The target is the F5/8 type C domain of mouse probable carboxypeptidase X1.

Target sequence: PGCPPLGLESLRVSDSQLEASSSQSFGLGAHRGRLNIQSGLEDGDLYDGAWCAEQQDTEPWLQVDAKNPVRFAGIVTQGRNSVWRYDWVTSFKVQFSNDSQTWWKSRNSTGMDIVFPANSDAETPVLNLLPEPQVARFIRLLPQTWFQGGAPCLRAEILAC

Starting minibinder: PSLKARIRKLKAKIKKFVKKLAKLSLKEFDRTEPKNEAEYQSYIRQLRALYFEAKEKGDKESQEELKKIYDWFRNKTKKIVKMYWDLKAAQ

Predicted complex (target, then binder):
């Protein structure tokens, strides 16, 4: 991909720039939705290696505020880093905003919302390039389907210029 | 009791739990899954607490022992739990 990572993995994107529609717990909050994040003994939030929306959340989303307009070009997703749980998103939609109030979605040439294929296991990253890069300040990932019997959990990195 | 004695006691409890988990049928796993997950997490929290205590005391030997127990526990539990999830997915 041509555009570099925005910085979810590297922590250039701070926790305050991440929000979510819901979270199962603090340890599964938006701040944990960062590519390659791991649970471990020295991790301050103990156990959890992803953002996970509440099971009853009918419109789950993870939001990244880039602080300024950027050219969003791609998304990398992973499932949840967990010993016990099988939780990963298998498809998602993407939407954009300049003010976090009015949103538009990534759409194909026929005007249909694009449903991007996501993960089939917990750790293998999946890259999705947007068919057309979008200039915006905010991006949301909207899980559509996930592993049956699991929960909508993901870790992500955003490619932007 | 000393830090090393508490580590040994916790290790024994963890080994017993893993052995119990490995013996469950799929039906028993499904019925007890939330309770067993909570017990797993409780042991992880106890390992963390001892690890921070060892770190504050500068006890590197105990830090290394706890990391070994943690790694073994996670790996062993992951294999067992994966087996159950794979069987459930096959249904």
């Amino acid at each position: 991909p041509g555009c570099p990572p925005l910085g979810l993995e590297s922590l250039r994107v701070s926790d305050s720039q991440l929000e979510a529609s819901s979270s199962q717990s603090f340890g599964l909050g938006a701040h944990r939705g960062r590519l390659n994040i791991q649970s471990g003994l020295e991790d301050g939030d103990l156990y959890d290696g992803a953002w996970c929306a509440e099971q009853q959340d009918t419109e789950p989303w993870l939001q990244v505020d880039a602080k300024n307009p950027v050219r969003f070009a791609g998304i990398v997703t992973q499932g949840r880093n967990s010993v016990w749980r099988y939780d990963w998103v298998t498809s998602f939609k993407v939407q954009f905003s300049n003010d976090s109030q009015t949103w538009w979605k990534s759409r194909n040439s026929t005007g249909m919302d694009i449903v991007f294929p996501a993960n089939s296991d917990a750790e293998t990253p999946v890259l999705n390039l947007l068919p057309e890069p979008q200039v915006a300040r905010f991006i949301r990932l909207l899980p559509q389907t996930w592993f049956q019997g699991g929960a909508p959990c993901l870790r992500a990195e955003i490619l932007a210029c | 009791p000393s830090l090393k004695a508490r580590i040994r006691k916790l290790k024994a409890k963890i080994k017993k739990f893993v052995k119990k988990l490995a013996k469950l049928s799929l039906k028993e796993f499904d019925r007890t899954e939330p309770k067993n997950e909570a017990e797993y997490q409780s042991y992880i929290r106890q390992l963390r607490a001892l690890y921070f205590e060892a770190k504050e005391k500068g006890d590197k030997e105990s830090q290394e022992e706890l990391k070994k127990i943690y790694d073994w526990f996670r790996n062993k539990t992951k294999k067992i739990v994966k087996m159950y999830w794979d069987l459930k997915a096959a249904q």

All structures and binding effects described here are computed predictions rather than experimental measurements.

## Mutant 1: R74F

R74F, in binder helix 3, is predicted to weaken binding. The original arginine rests against target V83. The mutant cannot be placed reliably on the target, so its contacts offer no explanation.

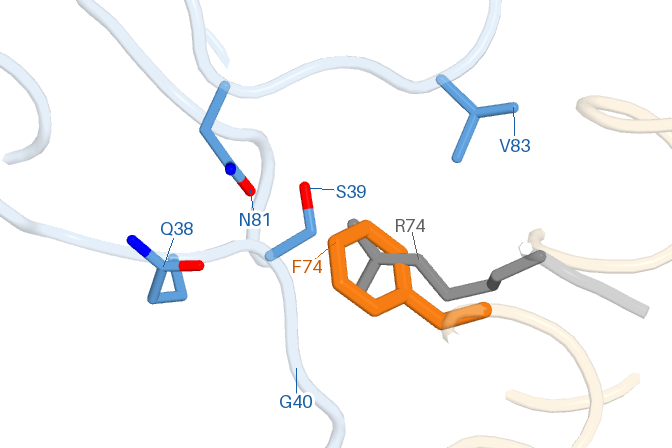
R74F near target Q38, S39, G40, N81 and V83, with the old side chain gray, the new one orange and target residues blue. Dashes in these pictures mark polar contacts in a single prediction; the description keeps to bonds found in a majority of the models.

## Mutant 2: Y40H/D71R

Y40H/D71R ranks lower than the start. Before the change, binder Y40 in helix 2 lies against target V83 and W84, while D71 in helix 3 has no stable partner. The new binding geometry is uncertain, and neither replacement can be blamed individually.

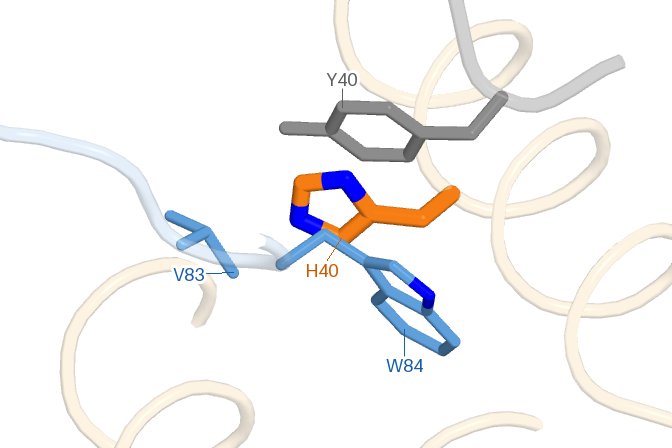
Y40H beside target V83 and W84.

## Mutant 3: I44V/W85R

I44V/W85R is a poorer predicted binder, so the start remains the current lead. There, binder W85 in helix 3 hydrogen-bonds to the backbone of target W84 and touches Y86, whereas binder I44 in helix 2 makes no lasting contact. The mutant's placement is too doubtful to show what changes.

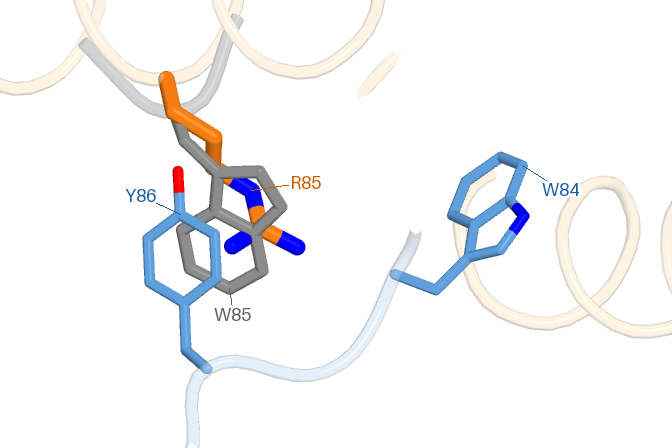
W85R with target W84 and Y86, the old binder overlaid on the new pose.

## Mutant 4: F29Y/Y51T

F29Y/Y51T, both in helix 2, leaves predicted binding about the same and is not kept. Binder Y29 only grazes target W84, where phenylalanine sat snugly, and the short T51 gives up tyrosine's contacts with target L41 and E42. New salt bridges, from binder E37 to target R85 and binder K55 to target D43, may compensate.

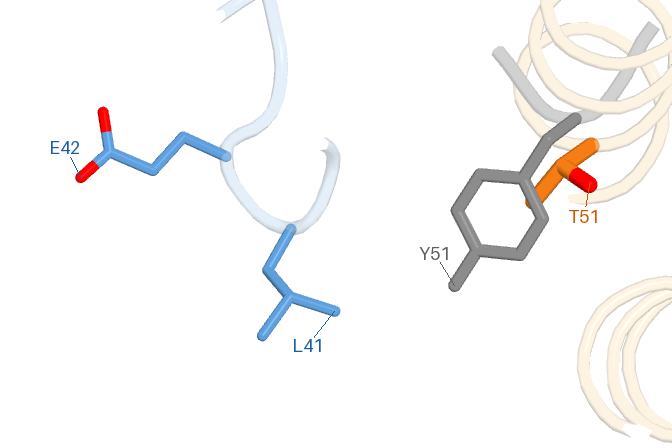
Y51T beside target L41 and E42.

## Mutant 5: R74F/W85R

R74F/W85R is predicted to strengthen binding and becomes the current lead. Binder F74 spreads across target N81, S82 and V83, where arginine reached only V83. Binder R85 preserves the hydrogen bond to the target W84 backbone and the contact with Y86, and binder Y70 gains a bond to the backbone of target G40.

A flat ring may suit this loop, but that cannot be the whole explanation: R74F ranks lower alone, as does W85R alongside I44V. The benefit appears to depend on the pairing, for reasons the contacts do not reveal.

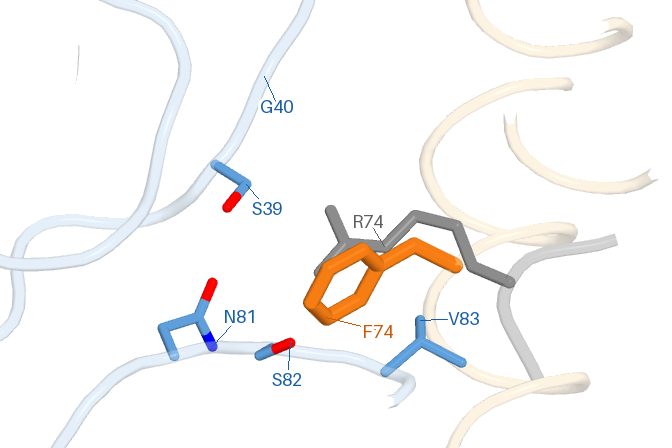
R74F among target S39, G40, N81, S82 and V83.

## Mutant 6: Y51K

Y51K ranks about level with the current lead and is set aside. Tyrosine leans on target L41 and E42; lysine still reaches L41 and forms a salt bridge with E42. Binder K67 meanwhile loses its own bridge to E42, so the charge pairing may simply have moved.

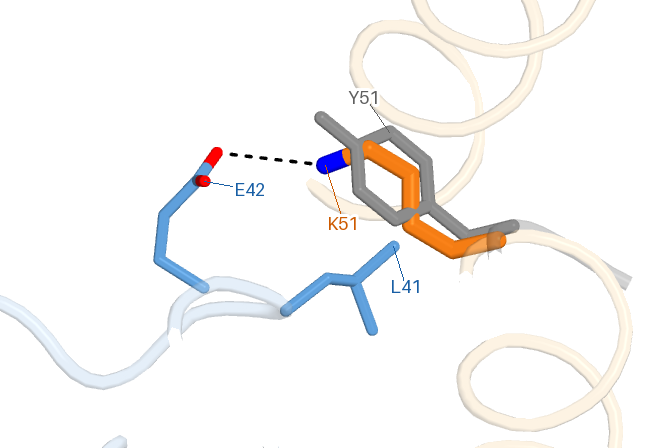
Y51K next to target L41 and E42.

## Mutant 7: Y40H/T77S

Y40H/T77S is computed to be roughly neutral, and the current lead stands. Binder H40 keeps tyrosine's contacts with target V83 and W84, suggesting that a smaller ring can serve here. In helix 3, S77 retains threonine's contact with target V83 but no longer reaches W84.

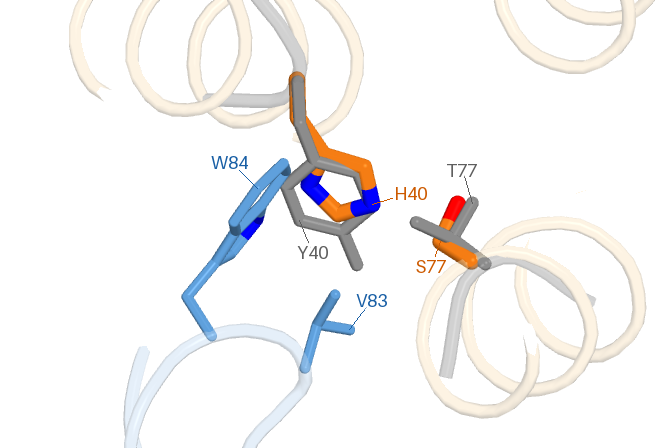
Y40H/T77S with target V83 and W84.

## Mutant 8: D71R

With D71R, predicted binding is slightly stronger, and the replacement is kept. Aspartate had no regular contact, but the longer arginine donates a hydrogen bond to the backbone of target S39. Neighboring binder Y70 also gains a bond to S39, so better anchoring of this loop plausibly explains the gain.

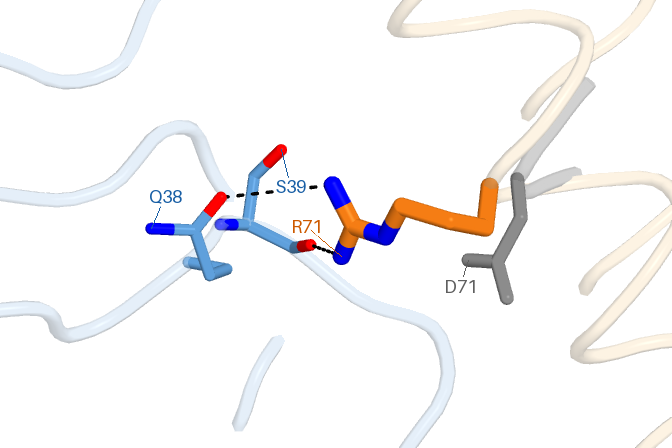
D71R near target Q38 and S39.

## Mutant 9: Y70H

Y70H makes little difference to predicted binding and is not adopted. Histidine stays against target G40 and L41 but lacks tyrosine's hydrogen bonds to S39 and the G40 backbone. Those bonds may contribute little, or new contacts from binder F52 and K67 to target E42 may offset their loss.

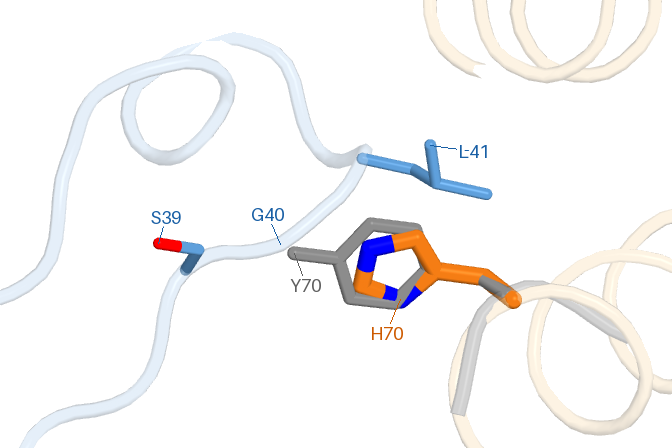
Y70H alongside target S39, G40 and L41.

## Mutant 10: N36L/I44V

N36L/I44V, in helix 2, ranks slightly higher and becomes the current lead. Binder L36 only brushes target W84, as asparagine did, and binder position 44 still has no consistent partner. The contacts do not explain the gain. Leucine generally favors a helix more than asparagine does, but neither replacement is tested alone.

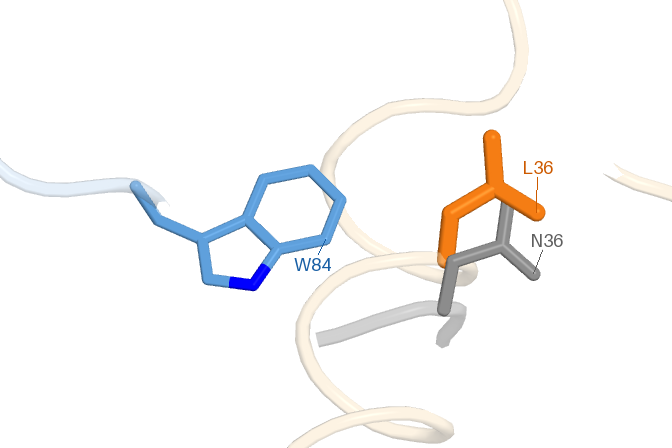
N36L near target W84.

## Mutant 11: K55S

Predicted binding is essentially unchanged by K55S, which is not carried forward. This helix 2 lysine only skims target D43, and serine loses even that. Such a marginal meeting of opposite charges probably adds little.

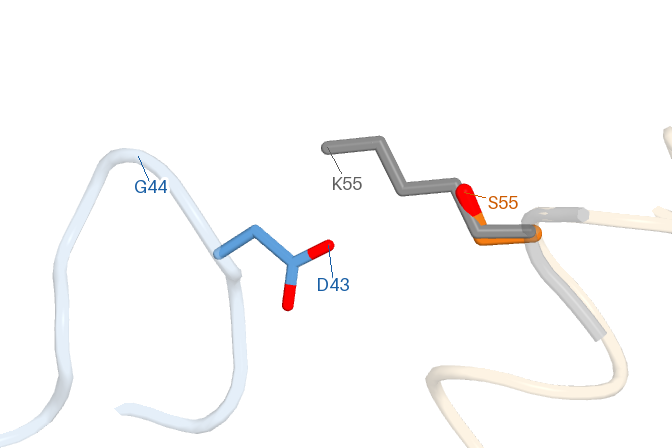
K55S near target D43 and G44.

## Mutant 12: T77S

T77S gives a better predicted binder and joins the current lead. Serine, like threonine, touches target V83, while binder L36 now settles against target W84. Removing threonine's methyl group may let the surrounding side chains fit more closely. Because Y40H/T77S is neutral in an earlier background, the benefit seems to depend on the accompanying residues.

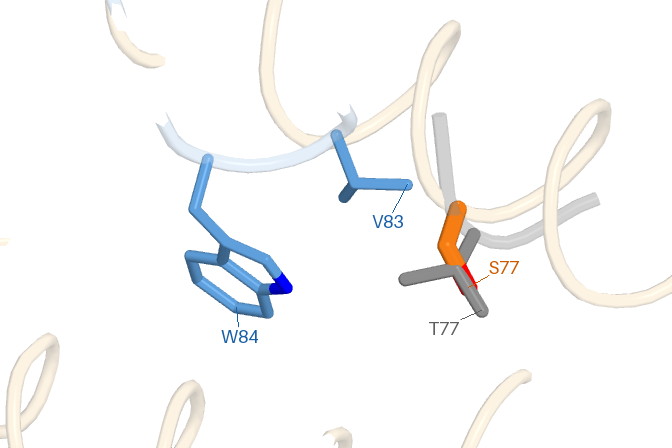
T77S beside target V83 and W84.

## Mutant 13: Y51R/Y70I

Y51R/Y70I is computed to be strongly unfavorable and is dropped. Binder R51 forms salt bridges with target E42 and D43 but leaves L41. Binder I70 touches only target L41, where tyrosine also covered S39 and G40, and binder R71 loses its bond to the S39 backbone.

Earlier mutants tolerate replacing either tyrosine. The cost may come from losing both rings together or from these particular side chains, and the added salt bridges do not make up for it.

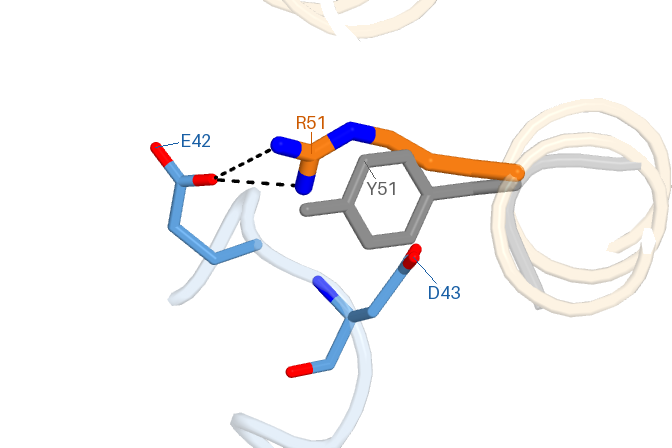
Y51R with target E42 and D43, the old binder overlaid on the new pose.

## Mutant 14: Q41L/V81I

Predicted binding is weaker with Q41L/V81I, so the current lead stays. In helix 2, L41 loses the binder glutamine's faint contact with target W84. In helix 3, I81 meets target V83 and W84 just as valine did. The extra bulk might crowd that loop, but the contacts do not single out a cause.

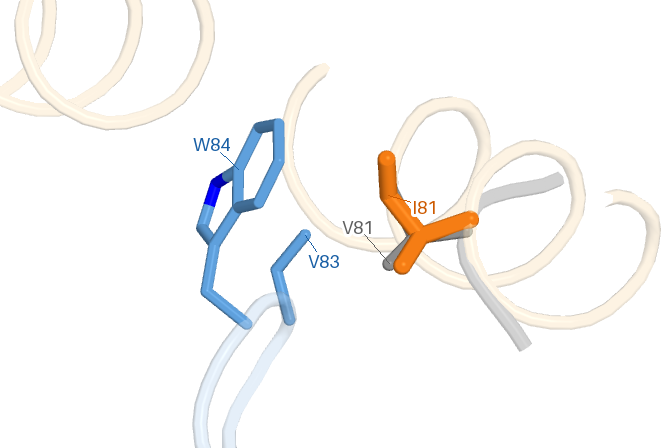
V81I against target V83 and W84.

## The final design and what the target favors

The best design is mutant 12, carrying N36L/I44V/D71R/R74F/T77S/W85R. It ranks far higher than the start, and its interface is predicted with moderate confidence.

Final sequence: PSLKARIRKLKAKIKKFVKKLAKLSLKEFDRTEPKLEAEYQSYVRQLRALYFEAKEKGDKESQEELKKIYRWFFNKSKKIVKMYRDLKAAQ

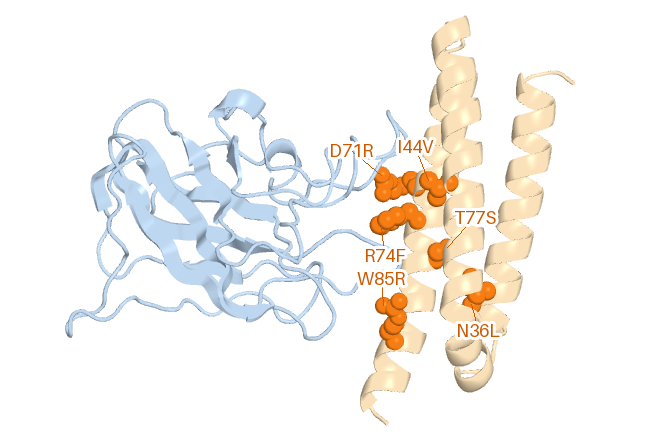
The final complex, with the target pale blue, the binder pale orange and side chains that differ from the start as orange spheres.

The predictions favor a close, largely nonpolar fit around target V83 and W84, supplied by binder F29, L36, Y40 and V81, with a small serine at 77. They also favor aromatic F74 along target N81 to V83, paired with binder R85 bonding to the target W84 backbone. Binder K78 adds a salt bridge to target E123.

On the target loop from S39 to G44, the favored arrangement combines binder rings at 51, 52 and 70 with arginines at 48 and 71 that reach the target backbone. Trading rings for charge pairs with target E42 and D43 brings no predicted gain. The predictions argue against R74F on its own, against Q41L/V81I, and most strongly against replacing both tyrosines through Y51R/Y70I.